# Substitutions in a minibinder against CheD

The target was the probable chemoreceptor glutamine deamidase CheD.

Target sequence: MGEMIKVGMADMNVCKPPDSITTLGLGSCVGIVLYDPGKKVSGMVHVMLPDSTKIKNNENIAKFADTGIDELVRRLLVLGATRSSLVAKIAGGAQMFAFSSNNDMLRVGERNVEATKEKLNSLRIPILAQDTGLNYGRTIEFNPESSELLIKSVGKPQKKI

Starting binder sequence: NKFIEEFMDPLLEKMMEFYQDFMEENAEKVLNTGEPTETARKVQLVYILFDLFLILYVFVFEQ

All structures and binding effects described here, however plausible, were computed rather than measured.

## E24N and V58I

The binder substitutions E24N and V58I were predicted to leave the stability of the complex about unchanged. In the first helix, N24 largely withdrew from target L24. In the second, the larger I58 kept the contact with target M105 and also reached L49 and V108. The added hydrophobic packing brought no net benefit, and the starting design remained the parent sequence.

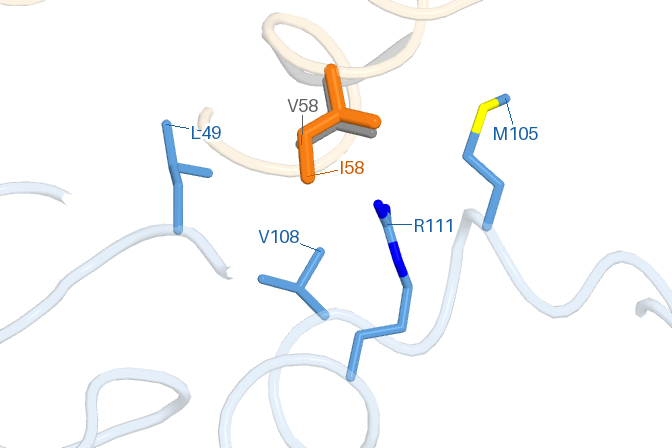
V58I, with the old side chain in gray, the new one in orange, and target L49, M105, V108 and R111 in blue. Each close-up shows one of several predicted models, with close polar atoms joined by dashes; a bond that most other predictions lack is treated as absent in the text.

## L52I and V58T

Pairing L52I with V58T had little predicted effect on the complex. I52 lay against target F97, as leucine had. Threonine resembles valine in shape but is more polar, and T58 only grazed target M105 and its neighbors. Close packing at binder position 58 thus seemed dispensable here. Neither substitution was kept.

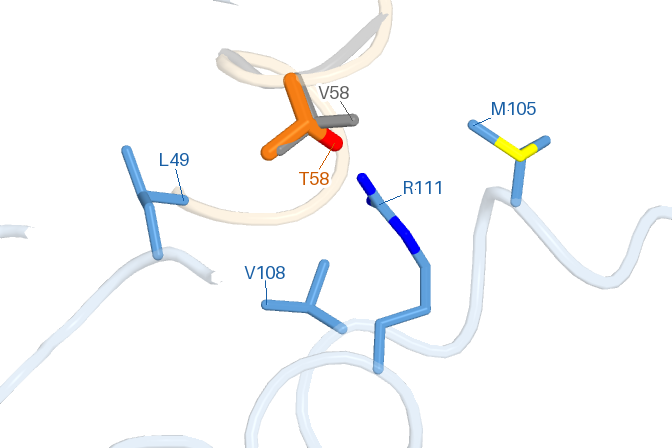
V58T beside target L49, M105, V108 and R111.

## L52I and I55L

With L52I and I55L, predicted stability stayed near that of the parent sequence. Binder residue 52 again met target F97, while L55 extended its contacts from target L106 to F97 and F99. This greasy patch appeared indifferent to the branching of the side chains covering it, and the variant was set aside.

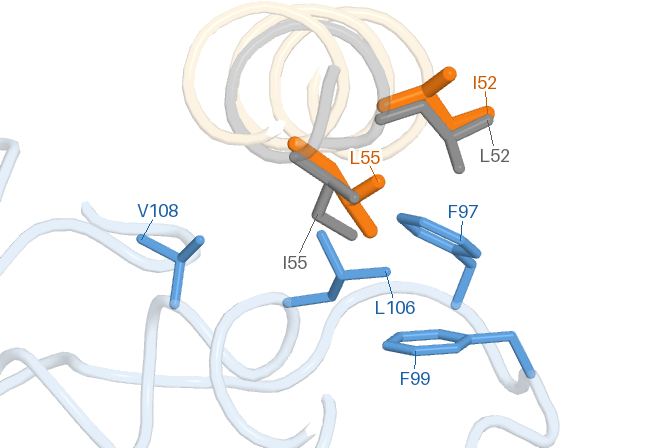
I55L and L52I with target F97, F99, L106 and V108.

## D9N, Y19F, L31E and Y47D

Together, D9N, Y19F, L31E and Y47D were predicted to destabilize the complex. N9 preserved the hydrogen bond to target N57, but F19 lacked the hydroxyl that had bonded to the backbone of target G25. E31 gave up leucine's packing on target K152, S153 and V154, and D47 retained only target M96 from tyrosine's broad footprint. The salt bridge from binder E28 to target K152 also disappeared.

Replacing large nonpolar surfaces with carboxylates, which are costly to take out of water, was a plausible cause, though no substitution was isolated. The parent sequence stood.

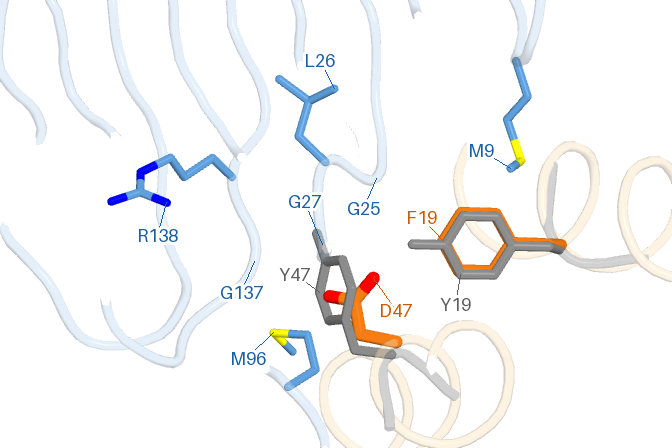
Y47D and Y19F near target M9, G25, G27, M96 and G137.

## E28F, Y47F, Y57F and E62Q

The variant carrying E28F, Y47F, Y57F and E62Q was predicted to destabilize the complex greatly. The binder's F47 and F57 preserved the packing of the tyrosines they replaced. F28, however, lost the salt bridge to target K152, though it also removed a like-charge approach to E141. Neutral Q62 lost the salt bridge to target R111 and loosened from K54 and I55. The missing charge pairs offered the likeliest explanation, and the variant was dropped.

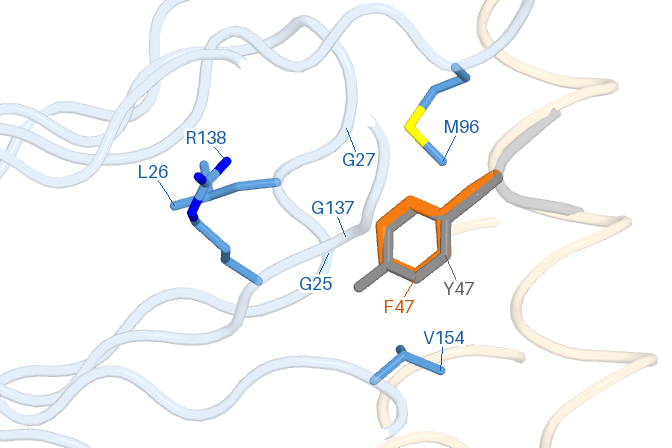
Y47F against target G25, L26, G27, M96 and G137.

## M16H, L31S, D51E and L54F

A large destabilization was predicted when M16H, L31S, D51E and L54F were combined. H16 lost target M48, and the small S31 held only target K152. E51 still hydrogen-bonded to target S28 but no longer to the backbone of M96, suggesting that aspartate's shorter reach suited this site. F54 added packing on target M48 and L49, while hydrogen bonds from binder D9 and Q20 vanished. With changes so widespread, the cause could not be assigned. The parent sequence was retained.

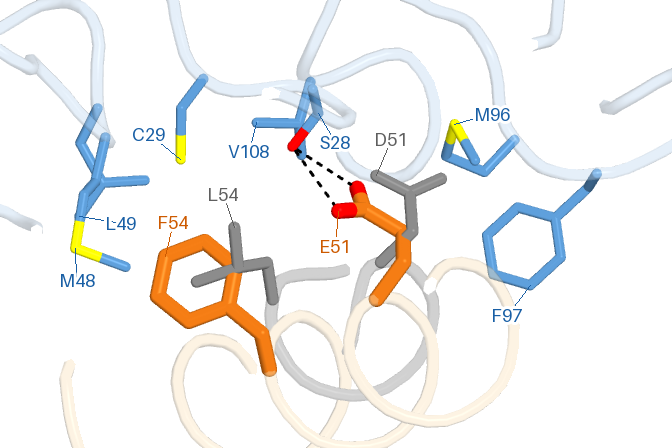
D51E and L54F among target S28, M48, L49, M96 and F97.

## Y47M and F61Q

Y47M with F61Q was predicted neither to stabilize nor to destabilize the complex appreciably. M47 covered much of tyrosine's site, exchanging target G27 for L26. Near the binder's C-terminus, F61 had only brushed the target, whereas Q61 rested on target I55 and hydrogen-bonded to the backbone of K56. That new bond did not translate into an overall gain, and the pair was not adopted.

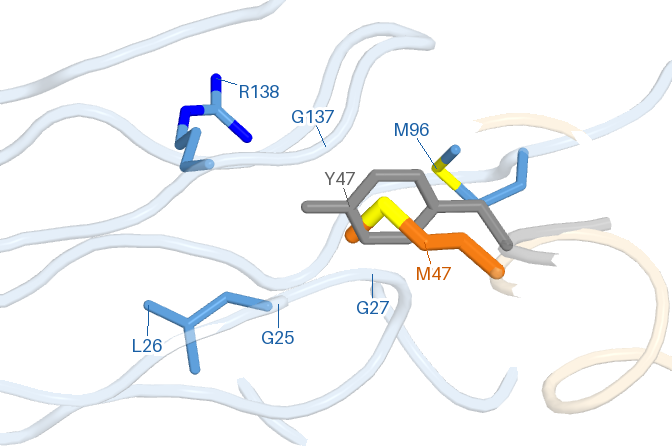
Y47M beside target G25, L26, G27, M96 and G137.

## Q20R, L52Y, L54A and E62R

Introducing Q20R, L52Y, L54A and E62R was predicted to destabilize the complex severely. R20 lost glutamine's hydrogen bond to the backbone of target M9. R62 reversed the charge that had paired with target R111 and left K54 and I55 for M105, probably an unfavorable change in such a basic neighborhood. Y52 still lay on target F97, and binder position 54 made little contact before or after. None of these was carried forward.

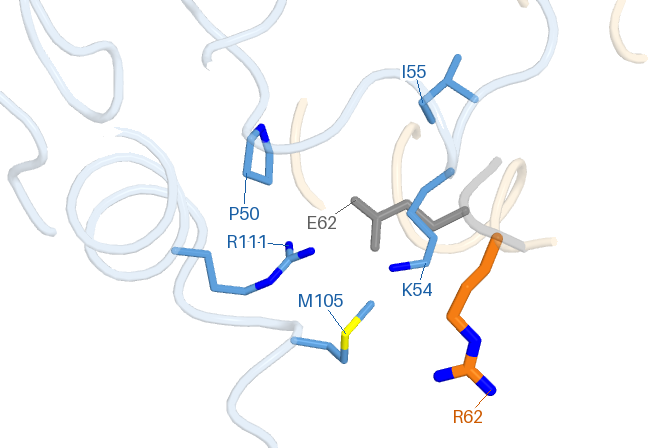
E62R near target K54, I55, M105 and R111.

## Y19F and N32F

Y19F and N32F left the predicted stability essentially where it was. F19 stayed on target M9 and G25 without the backbone hydrogen bond, and F32 gained packing on target K152. Binder Q44 and Y47 formed new bonds to the target backbone. Either the hydroxyl at position 19 mattered little or these gains offset its loss. The parent sequence did not change.

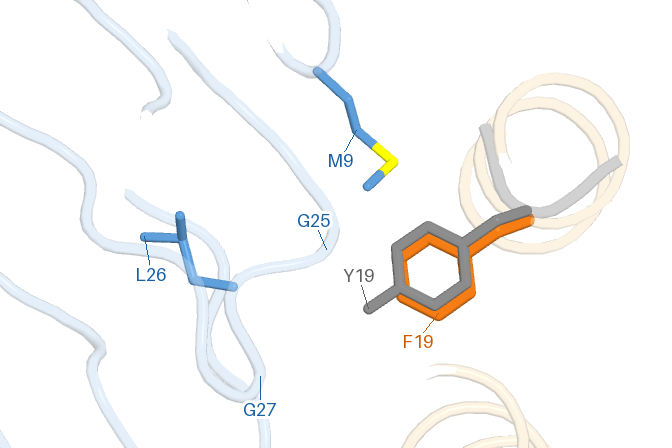
Y19F with target M9, G25, L26 and G27.

## V30A and F61Q

The combination of V30A and F61Q was predicted to stabilize the complex. The smaller A30 nearly let go of target V154, while Q61 settled against target I55, as did binder Y57. Glutamine may have suited this lysine-flanked loop better than a poorly buried phenyl ring, and alanine favors helices more than valine does. Since F61Q had been neutral alongside Y47M, it could not take the credit alone. This variant became the parent sequence.

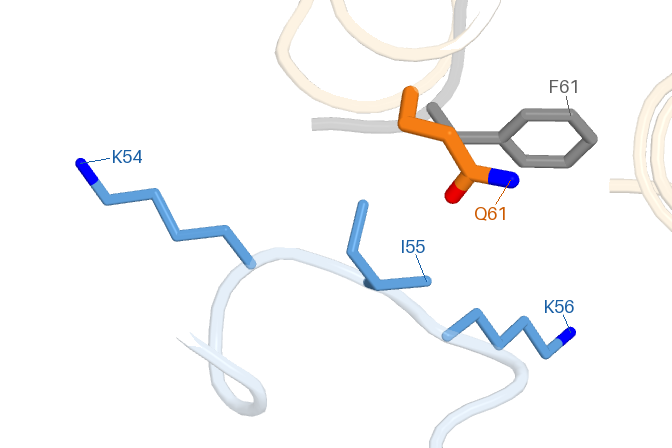
F61Q beside target K54, I55 and K56.

## E5V, Y19R, M23V and D51Y

E5V, Y19R, M23V and D51Y were together predicted to destabilize the complex sharply. V5 lost a salt bridge to target K56. R19 kept the bond to the backbone of target G25, and V23 still touched target L24. The bulky Y51 traded aspartate's hydrogen bonds to target S28 and M96 for others to Q95 and L106, while binder Y57 and V58 lost some packing. The ring may have disturbed the seating of the second helix despite its many contacts. The variant was discarded.

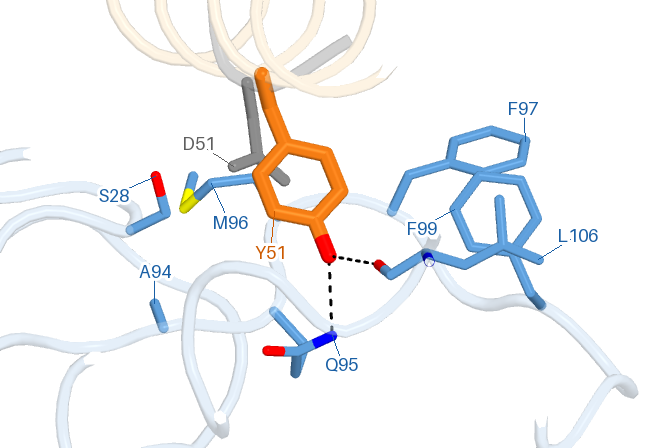
D51Y among target S28, Q95, M96, F97 and L106.

## Y19K, A27M, L52R and I55A

The set Y19K, A27M, L52R and I55A was predicted to stabilize the complex. K19 took over tyrosine's roles, lying on target M9 and hydrogen-bonding to the backbone of G25. M27 lightly touched target G25, T139 and V154. R52 stayed on target F97, where a cation can interact favorably with an aromatic ring, and the small A55 still reached target L106.

Binder Y47 and D51 gained packing on target L26 and F97, respectively, as binder I48 drew away from M96 and F97. A subtle reseating of the helix may have helped, but the contacts singled out no substitution. All four entered the parent sequence.

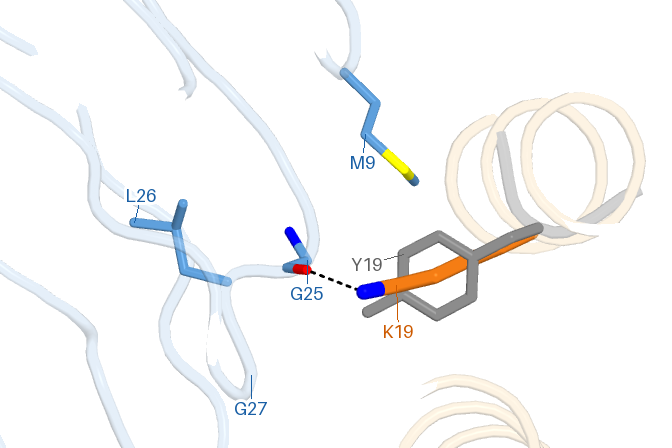
Y19K next to target M9, G25, L26 and G27.

## Q20N, Y47M, D51W and E62Q

For Q20N, Y47M, D51W and E62Q, the prediction was a large destabilization of the complex. The variant could not be placed reliably on the target, so its contacts were unknown. In the parent sequence, Q20 bonded to the backbone of target M9, D51 to target S28, and E62 paired with target R111. Altering these polar anchors together seemed a likelier cause than Y47M, which had been tolerated before. The parent sequence was kept.

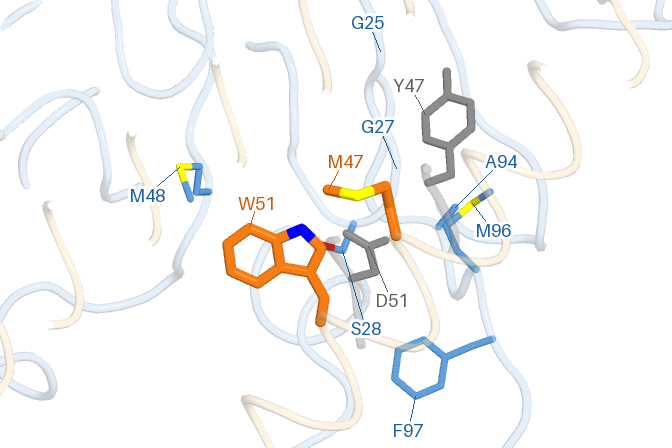
D51W and Y47M laid onto the parent sequence's pose, with target G25, G27, S28, M96 and F97.

## G34V and Y47F

No appreciable change in stability was predicted for G34V with Y47F. Binder position 34, in a loop, had no lasting contact with the target in either form. F47 reproduced tyrosine's packing on target G25, L26, G27, M96 and G137, suggesting that the hydroxyl was unnecessary. The variant was not taken further.

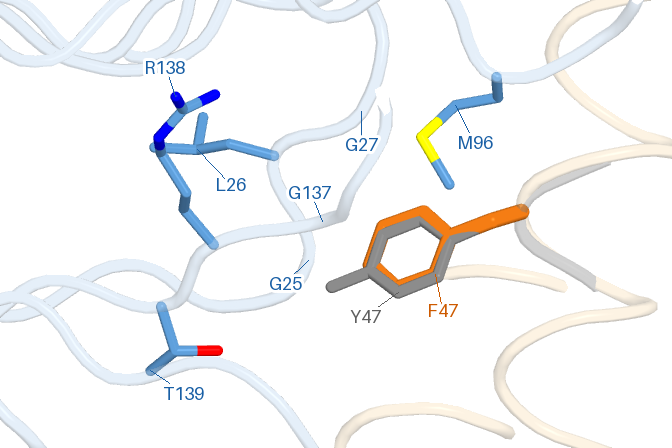
Y47F over target G25, L26, G27, M96 and G137.

## A30G, R52E, F59L and Q61F

Combining A30G, R52E, F59L and Q61F was predicted to destabilize the complex. G30 remained marginal to target V154, but glycine tends to weaken helices. E52 put a negative charge against target F97, and L59 kept target L106 while losing M105. Restoring F61 removed the bond to the backbone of target K56 and the close contact with I55, from which binder Y57 also parted. This fitted a useful role for Q61 without proving it, and the parent sequence stayed.

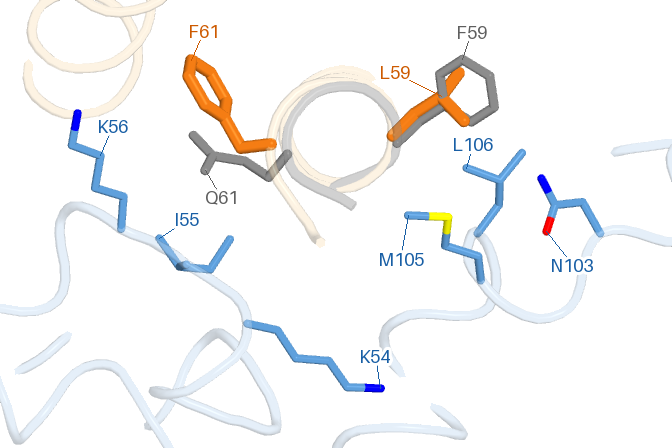
F59L and Q61F near target K54, I55, K56, M105 and L106.

## N1G and I48V

N1G and I48V were predicted to be roughly neutral for the complex. Before and after, the binder's first residue only skimmed target K56, and residue 48 only skimmed target M96 and F97. Shortening such loosely engaged side chains apparently cost little, and neither change was kept.

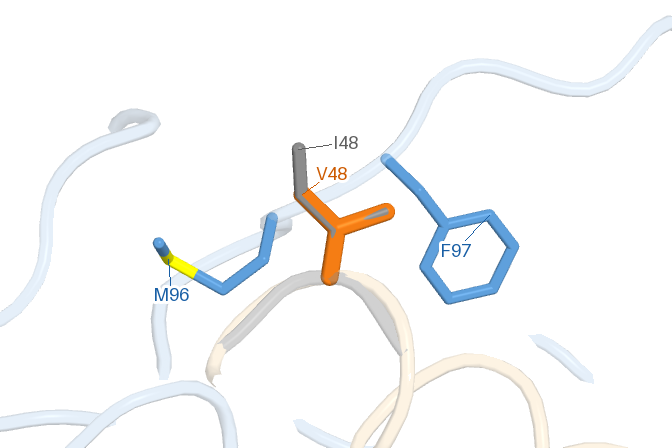
I48V beside target M96 and F97.

## T33D and Y47M

The variant with T33D and Y47M matched the parent sequence closely in predicted stability. Binder residue 33 stayed clear of the target. M47 lost target G27 but held the rest of the site, and binder I48 regained target M96. A flexible hydrophobic chain again seemed an adequate stand-in for the ring, though it was not adopted.

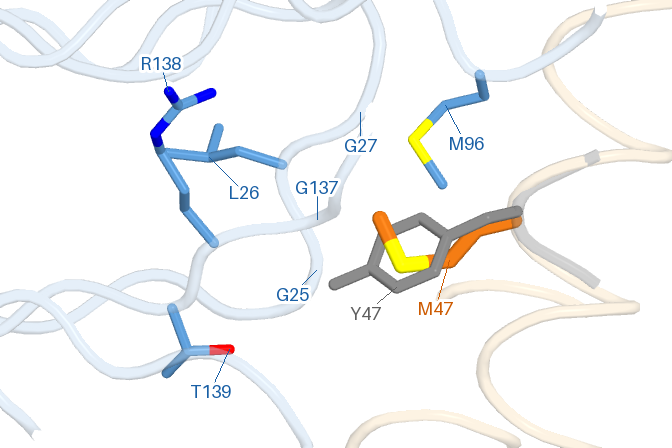
Y47M with target G25, L26, G27, M96 and G137.

## Q44R and Y47M

Q44R with Y47M made little difference to the predicted stability of the complex. Where Q44 had hardly reached target M96, R44 hydrogen-bonded to the backbone of target N135. M47 once more covered tyrosine's site apart from target G27. The extra bond gave no evident net advantage, and the parent sequence remained.

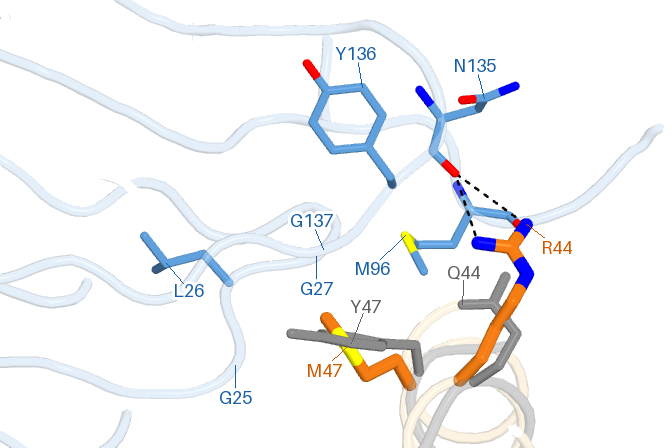
Y47M and Q44R with target G25, L26, M96, N135 and G137.

## What the predictions favor against CheD

The best design carried Y19K, A27M, V30A, L52R, I55A and F61Q. It was predicted to form a far more stable complex than the starting design, with a confidently modelled interface.

Final binder sequence: NKFIEEFMDPLLEKMMEFKQDFMEENMEKALNTGEPTETARKVQLVYILFDRFLALYVFVQEQ

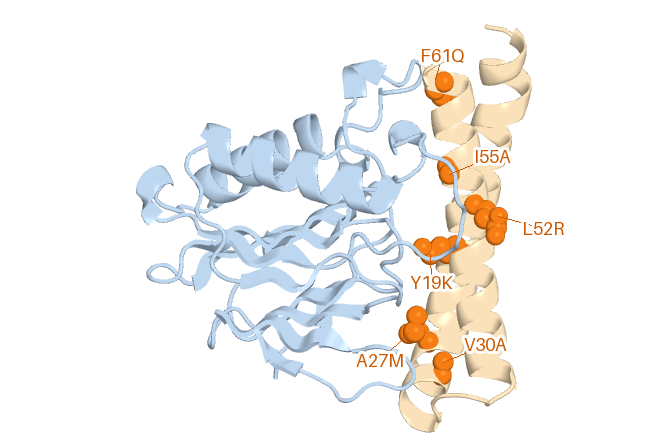
The final complex, with the target in pale blue, the binder in pale orange, and side chains that differ from the start as orange spheres.

The predictions favored keeping the binder's polar anchors: a short carboxylate at 51 for target S28, glutamate at 62 for target R111, and glutamine at 20 for the backbone of target M9. Every variant that altered one was predicted to destabilize the complex greatly, although always alongside other substitutions.

Around these, the models favored hydrophobic packing, with binder M16 and F50 on target M9 and M48, L31 on target K152 to V154, and V58 and F59 near target M105. Binder position 47 accepted tyrosine, phenylalanine or methionine against the target's glycine-rich surface. Lysine at 19 and glutamine at 61 supplied bonds to the target backbone, while arginine at 52 and alanine at 55 suited target F97 and L106, each as part of a stabilizing group.

The changes to avoid, by these predictions, were longer or bulkier residues at 51, loss of the negative charge at 62, polar replacements at 31, and aspartate at 47. Extra contacts alone were a poor guide to predicted stability.